# A helical minibinder against PaaI

The starting design is a 64-residue helical minibinder directed at PaaI, a subunit of phenylacetate-CoA oxygenase from Ilumatobacter. All structures and effects on binding described here come from a predictive model, not from experiment.

Target sequence: MSLKAAERAHLLALADDEHMVGARHTNWIGLGPFLEEDLAFCSIAQDELGHAIGLYEILLADDPDRNVTDLDEFAMLRAAADYRSCWLAEVECSEWNDSLVRHWLYDRAESLRWEALTGCSDGRVAALANRALREENFHLDHAQRFMSRVAGVDVTGKIATSINWLFPIARGLWDELAAGDPVAMDFASRSVGELAVEWEALIADDLKKWGVDITLPDGNVAADQAHRTIRSDGFGAFHADLQRVILLDTSAVW

Starting binder: MSFIEFNYQIFKLLVTVLDLYYAGKINEEEFRELIKVGMDLAEYGGTPEQLEELRQTLKEIRKR

Predicted complex (target, then binder):
Amino acid sequence: MSLKAAERAHLLALADDEHMVGARHTNWIGLGPFLEEDLAFCSIAQDELGHAIGLYEILLADDPDRNVTDLDEFAMLRAAADYRSCWLAEVECSEWNDSLVRHWLYDRAESLRWEALTGCSDGRVAALANRALREENFHLDHAQRFMSRVAGVDVTGKIATSINWLFPIARGLWDELAAGDPVAMDFASRSVGELAVEWEALIADDLKKWGVDITLPDGNVAADQAHRTIRSDGFGAFHADLQRVILLDTSAVW
Amino acid sequence: MSFIEFNYQIFKLLVTVLDLYYAGKINEEEFRELIKVGMDLAEYGGTPEQLEELRQTLKEIRKR
Repeated sequence: MSLKAAERAHLLALADDEHMVGARHTNWIGLGPFLEEDLAFCSIAQDELGHAIGLYEILLADDPDRNVTDLDEFAMLRAAADYRSCWLAEVECSEWNDSLVRHWLYDRAESLRWEALTGCSDGRVAALANRALREENFHLDHAQRFMSRVAGVDVTGKIATSINWLFPIARGLWDELAAGDPVAMDFASRSVGELAVEWEALIADDLKKWGVDITLPDGNVAADQAHRTIRSDGFGAFHADLQRVILLDTSAVW
Repeated sequence: MSFIEFNYQIFKLLVTVLDLYYAGKINEEEFRELIKVGMDLAEYGGTPEQLEELRQTLKEIRKR
């Protein structure tokens, strides 16, 4: 049975999020201040890319129009404007503290999103979600342990600065594609709105646990993302870089 | 395989390099060399044969 329009939109947003954030994490392989944590980012990036591939394969297999059948054409070669990632997954983190804060904010959300799909009416999606949730629990545990080590002793204010910048961007995770009807409850057990509320509570609870005394900023980029149809300012360059190798030799066999 | 799958396989092998390093099967110099090989495949492209060569190298190291 074909996925409904709302369900395809839901999976596309998740797939593009996983793809872009995974690609962003690979920038830190070998460059982080702690070798062990740098290698953890490599494992996390691998898992996120695997999640994206799995979602793209489901979307391609169940495309009733069959307009795009090639995984690379869909995953790598869409026009920049056709991607549906949130800005959190797209922005460039130029400092390691920014990458850590993004990792934490995203993994809290990703855990909730995958959990909501573990009982999905589509068996392919349910199977992927169950595998992805187990991997995400390790990623989230890593993020929380790392944050707990650095956030409570943030003497330079770098972590607080990263949170103030990234939290309004992270709220854009919950911006949805305009797809008409909402996703059915037997497809995703909780609505995006319900997940967003829980996510903010979990973020606030984490900060309380770590003794981080900040007021979370009020901003929210969701309106600026316009149902995930508008890319962040730096996405064009990011997208071009991702495509660089595949475009050098279109006849290559990989 | 697709290009995105090729990249996935590269990162899977980089995780293997990490595992071998923490298992004491390679020293820091070998670690840096193997990471560079894998990252070069991702940054500059490579062939399935080069990927397979890296895979076999790591497989042999694991037997040490």

The binder's first helix lays Ile4, Tyr8, Phe11, Val15 and Leu18 along a helical stretch of the target, from Ile53 back to Leu39. The backbone of binder Phe3 and Ile4 hydrogen-bonds to target Asp72. The second helix reaches target Ile29, Leu35 and Arg244, and the third meets target Trp254. All changes are made in the binder, and each variant is built on and compared with the current lead, initially this design.

## 1. p.Gly45Val

Gly45 sits in a binder loop, just grazing target Val245. With valine there, the design is far less likely to bind, by the model. No reliable placement of the binder emerges, so contacts cannot explain the loss. The loop may need glycine's small size or backbone freedom.

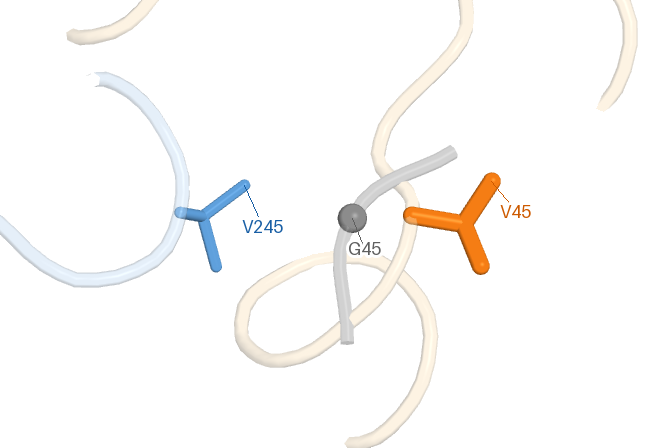
The p.Gly45Val change beside target Val245, with the old side chain in gray, the new one in orange and target residues in blue. Here and below, any dashes link polar atoms that lie close in one sampled model; the discussion ignores those that don't recur across predictions.

## 2. p.Gly45Ala + p.Pro48Lys

The glycine near target Val245 becomes alanine, while Pro48, which rests on target Trp254 from the third helix, becomes lysine. The calculation disfavors the pair and yields no dependable bound arrangement. Either a constrained loop or the loss of proline's ring against tryptophan could be responsible.

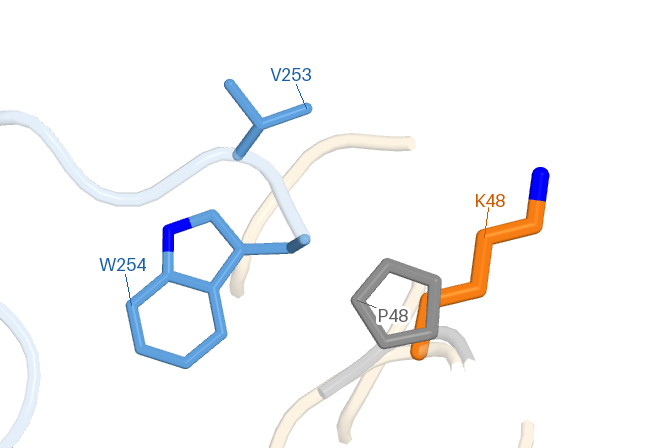
The p.Pro48Lys change with target Val253 and Trp254.

## 3. p.Phe11Asp + p.Pro48Phe

Phe11, midway along the first helix, lies against target Thr26, Ile29, Gln46 and Leu49; Pro48 meets target Trp254. The variant is less likely to bind, by the model, and its position on the target is uncertain. Burying a carboxylate in place of a phenyl ring is plausibly costly, though the change at position 48 may contribute.

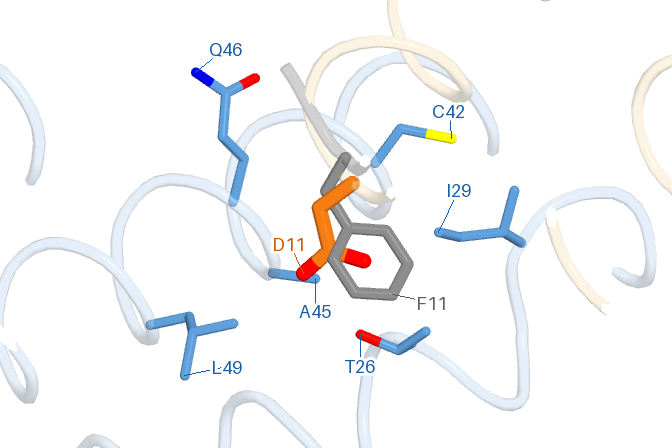
The p.Phe11Asp change among target Thr26, Ile29, Gln46 and Leu49.

## 4. p.Lys12Arg + p.Pro48Glu

Lys12 touches target Gln46 and keeps its charge as arginine, while Pro48, beside target Trp254, becomes acidic. This combination is disfavored by the calculation, with no trustworthy complex to inspect. Every replacement of Pro48 accompanies a loss, which suggests a role for proline, but none is tested alone.

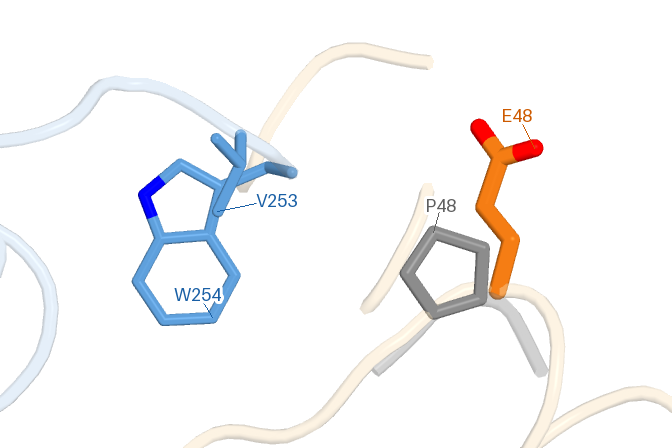
The p.Pro48Glu change with target Val253 and Trp254.

## 5. p.Leu18Gly

Leu18, in the first helix, leans on target Leu39, and glycine removes its side chain entirely. By the model, the variant is more likely to bind, and it becomes the current lead.

Gly18 only brushes target Leu39, while binder Arg32 gains a salt bridge to target Asp38. Glycine usually destabilizes a helix, but here the vacated space may let the neighboring helix settle into a better position.

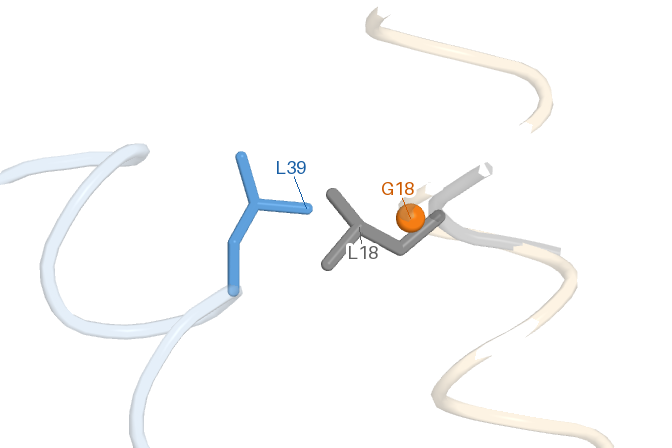
The p.Leu18Gly change beside target Leu39.

## 6. p.Phe3Met + p.Phe11Val

Near the start of the first helix, Phe3 nestles among target Met76, Val245, Ile246 and Trp254. Phe11 covers the patch around target Thr26 and Gln46. The calculation strongly disfavors replacing both and cannot place the binder with confidence. Both new residues are nonpolar, so hydrophobicity alone seems insufficient in at least one of these sites.

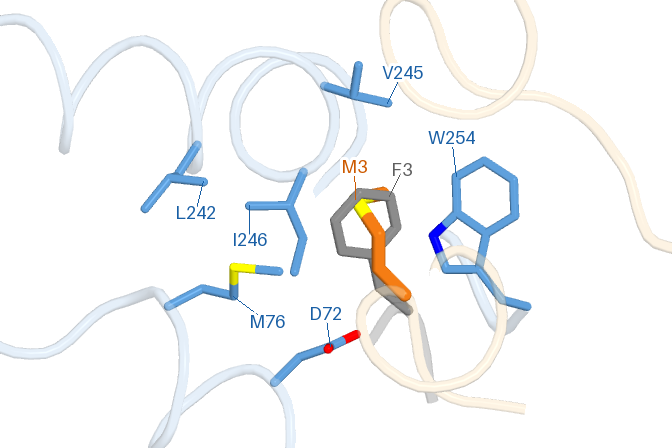
The p.Phe3Met change with target Asp72, Met76, Val245, Ile246 and Trp254.

## 7. p.Tyr8Asn

Tyr8 lies across target Gln46, Leu49, Gly50 and Ile53. Asparagine makes the design less likely to bind, by the model. Asn8 hydrogen-bonds to target Gln46 and still touches Leu49 and Ile53, but no longer covers Gly50. A glycine leaves a hollow on a helix surface, and the new bond apparently does not compensate for a ring that fills it.

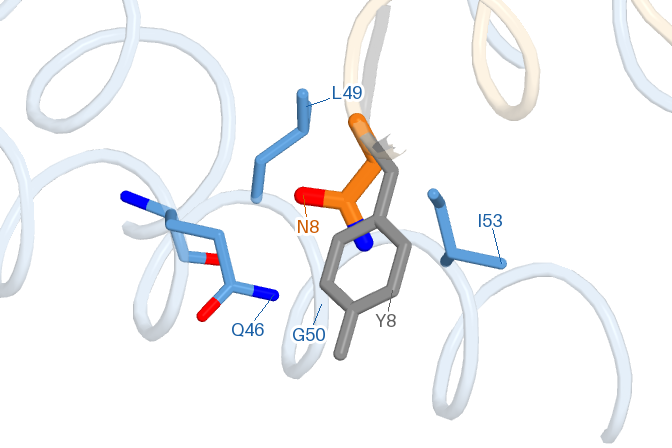
The p.Tyr8Asn change opposite target Gln46, Leu49, Gly50 and Ile53.

## 8. p.Glu28Ile + p.Glu43Trp

In the second helix, Glu28 touches target Leu35, and Glu43 bonds through its backbone to target Arg244. Making both hydrophobic is strongly disfavored by the calculation.

Those contacts persist, and Trp43 also lies against target Asp241 and Arg244, but the salt bridge from binder Arg32 to target Asp38 disappears. Its loss may outweigh the added packing, although neither change can be blamed individually.

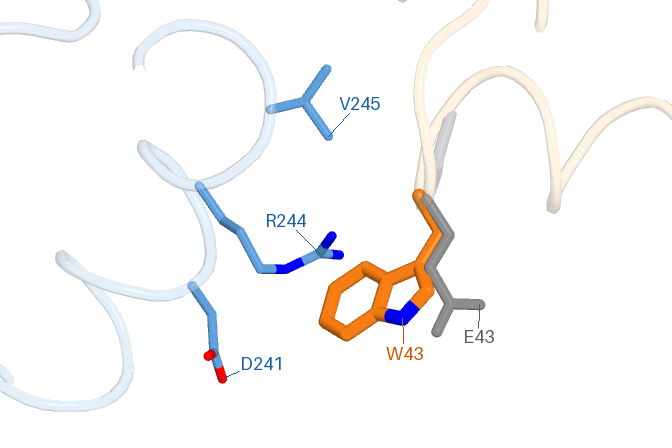
The p.Glu43Trp change with target Asp241, Arg244 and Val245.

## 9. p.Tyr8Phe

This change removes only the hydroxyl from the ring that spans target Gln46, Leu49, Gly50 and Ile53. The variant is about as likely to bind, by the model, and the current lead keeps tyrosine. Phe8 touches the same residues. Together with the asparagine result, this points to the ring as the useful part.

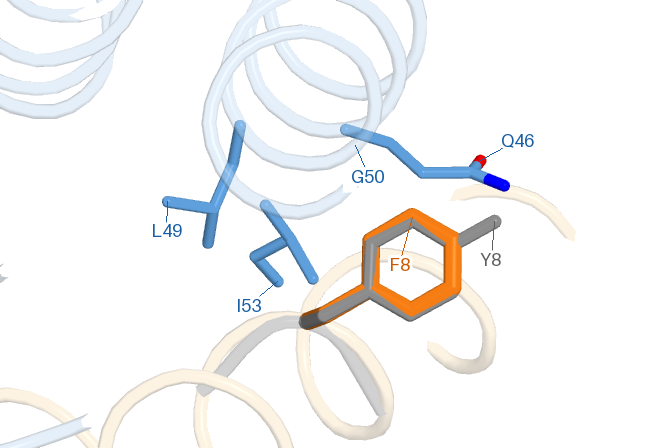
The p.Tyr8Phe change opposite target Gln46, Leu49, Gly50 and Ile53.

## 10. p.Ala42Tyr + p.Glu43Arg

Late in the second helix, Ala42 scarcely reaches target Val245, and Glu43 makes its backbone bond to target Arg244. The calculation strongly favors the variant, and both changes enter the current lead.

Tyr42 rests on target Thr26. Arg43 keeps the backbone bond and adds hydrogen bonds to the main chain of target Thr26 and Ile29. Binder Phe11 gains target Ala45, while binder Lys12 and Leu14 part from target Gln46 and Ile29, respectively. The ring and the long hydrogen-bond donor probably anchor this end of the helix, in unknown proportions.

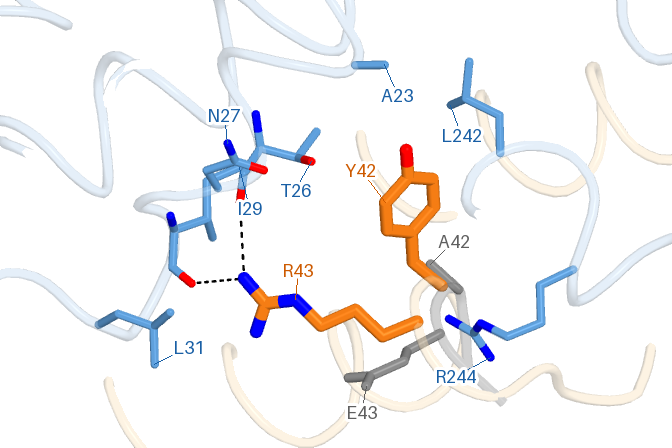
The p.Ala42Tyr + p.Glu43Arg changes with target Thr26, Asn27, Ile29 and Arg244.

## 11. p.Tyr42Trp + p.Arg43Phe

Tyr42, on target Thr26, takes a larger ring, and Arg43, bonded to the backbone of target Thr26 and Ile29, turns aromatic. The result is far less likely to bind, by the model.

Trp42 contacts target Ala23, Thr26 and Leu242 and hydrogen-bonds to Thr26, but Phe43 retains only the backbone bond to target Arg244. Losing arginine's donors is a likely cause, though tryptophan may also fit poorly.

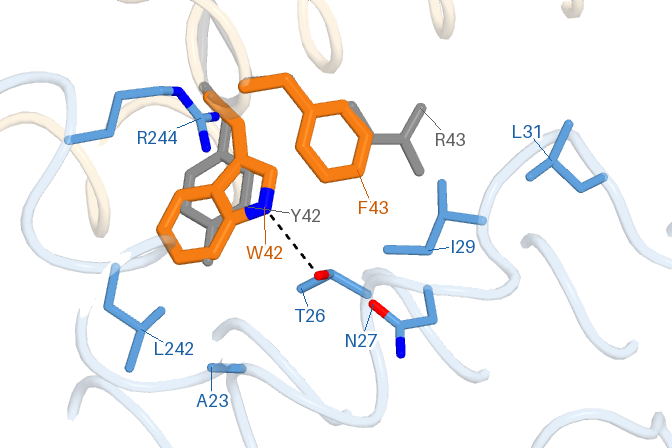
The p.Tyr42Trp + p.Arg43Phe changes with target Ala23, Thr26, Ile29, Leu242 and Arg244.

## 12. p.Ile4Gln + p.Phe6Tyr

Ile4 sits among target Leu49, Ile53, Leu71 and Met76, and Phe6 touches target Trp254. The more polar pair is disfavored by the calculation.

Tyr6 stays on target Trp254. Gln4 adds a hydrogen bond to target Asp72 and reaches Ala75, but leaves Leu49. Binder Glu5 also escapes the like charge of target Glu57. Stripping water from an amide in a nonpolar site may cost more than these gains repay.

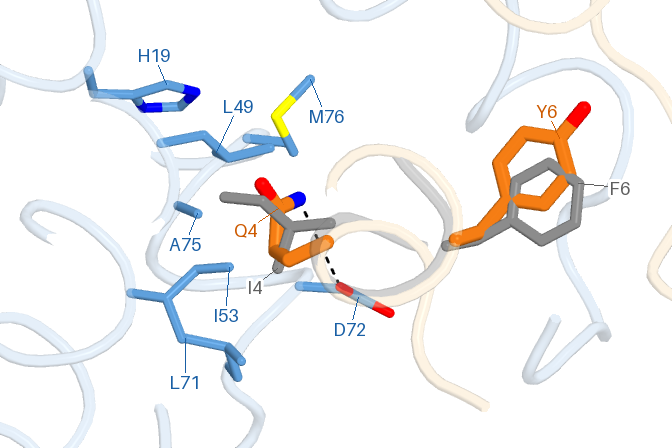
The p.Ile4Gln + p.Phe6Tyr changes with target Leu49, Ile53, Leu71, Asp72 and Met76.

## 13. p.Phe31Tyr + p.Tyr42Ala

Phe31, in the second helix, contacts target Leu35, Asp38 and Leu39, while Tyr42 covers target Thr26. By the model, this variant is less likely to bind.

Tyr31 keeps its neighbors and adds a hydrogen bond to target Asp38. Ala42 merely skims target Val245, and binder Phe11 loses target Ala45. The reversion plausibly undoes part of the earlier gain, but the new hydroxyl may carry its own cost.

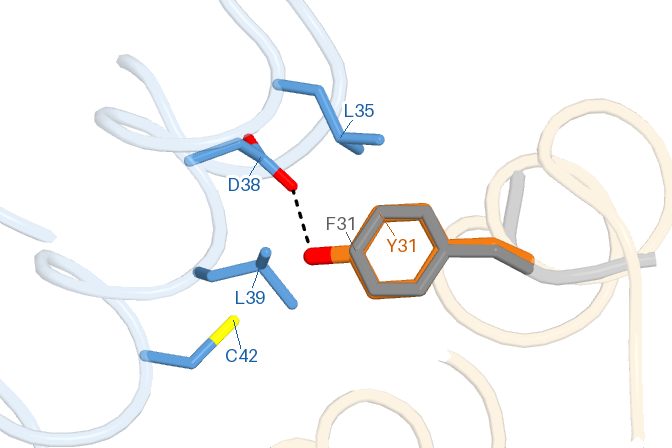
The p.Phe31Tyr change with target Leu35, Asp38, Leu39 and Cys42.

## 14. p.Phe3His + p.Phe31Ala

Phe3 lies against target Met76, Val245, Ile246 and Trp254, and Phe31 against target Leu35, Asp38 and Leu39. The calculation favors the variant, which becomes the current lead.

His3 keeps target Val245, Ile246 and the backbone bond to Asp72, while Ala31 keeps only target Leu35. Binder Tyr8, Tyr21 and Tyr22 gain target Leu49, Leu39 and Glu36, respectively; binder Phe11 and Val15 lose target Leu49 and Cys42. Less bulk may let the helices reseat, though the contacts do not show which change helps.

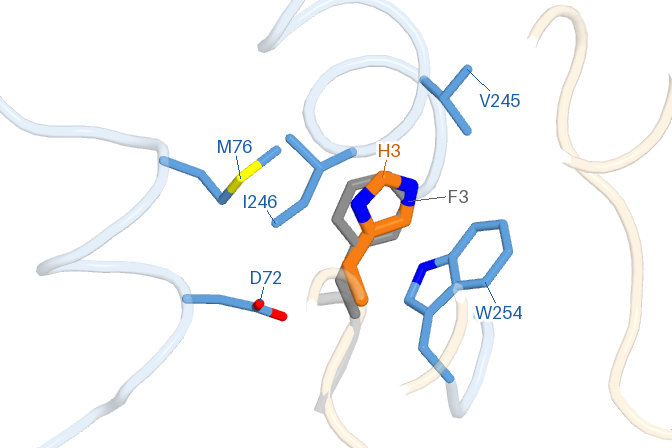
The p.Phe3His change with target Asp72, Met76, Val245, Ile246 and Trp254.

## 15. p.Gly18Tyr + p.Tyr42Gly

Gly18, in faint contact with target Leu39, acquires a ring, and Tyr42, on target Thr26, gives one up. This exchange leaves the design far less likely to bind, by the model.

Tyr18 meets target Leu35, Asp38, Leu39 and Cys42, while Gly42 hardly reaches target Val245. First-helix contacts shift, with binder Ile4 losing target Met76 and binder Tyr8 losing target Leu49. Crowding at position 18 and a gap at 42 could both contribute.

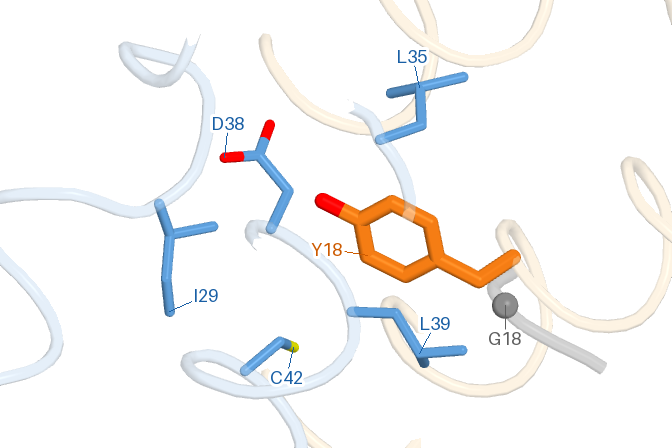
The p.Gly18Tyr change with target Ile29, Leu35, Asp38, Leu39 and Cys42.

## What the target wants from a binder

The best design is variant 14, which carries p.Phe3His + p.Leu18Gly + p.Phe31Ala + p.Ala42Tyr + p.Glu43Arg. By the model, it is far more likely to bind than the start, and its interface is predicted with confidence.

Final binder: MSHIEFNYQIFKLLVTVGDLYYAGKINEEEARELIKVGMDLYRYGGTPEQLEELRQTLKEIRKR

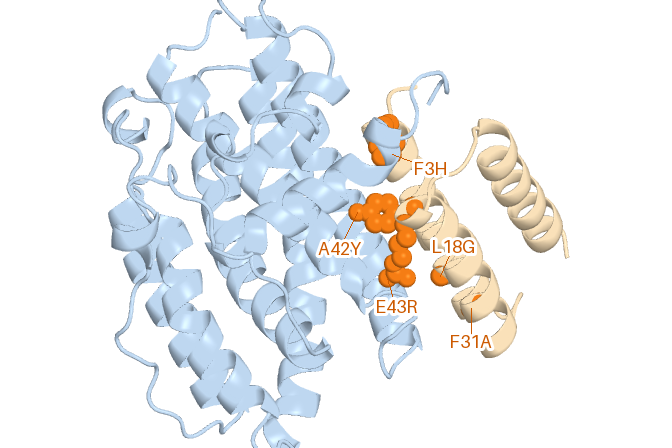
The final complex, with the target in pale blue, the binder in pale orange and side chains that differ from the start as orange spheres.

The predictions favor a first helix with an aromatic ring at position 8, tyrosine or phenylalanine, over target Gly50. Paired changes suggest keeping nonpolar Ile4 and aromatic Phe11, while position 3 accepts histidine with its backbone bond to target Asp72 intact. On the second helix, the favored combination is Tyr42 against target Thr26 and Arg43 bonding to the backbone of target Thr26, Asn27 and Ile29.

Near target Leu35 and Leu39, the calculation prefers little bulk: glycine at binder position 18 and, less certainly, alanine at 31, with binder Arg32 paired to target Asp38. It argues against replacing binder Gly45 and, more tentatively, against removing Pro48, burying charge at 11 or placing an aromatic residue at 43. Extra packing or a new hydrogen bond does not by itself improve predicted binding, since several disfavored variants have one or both.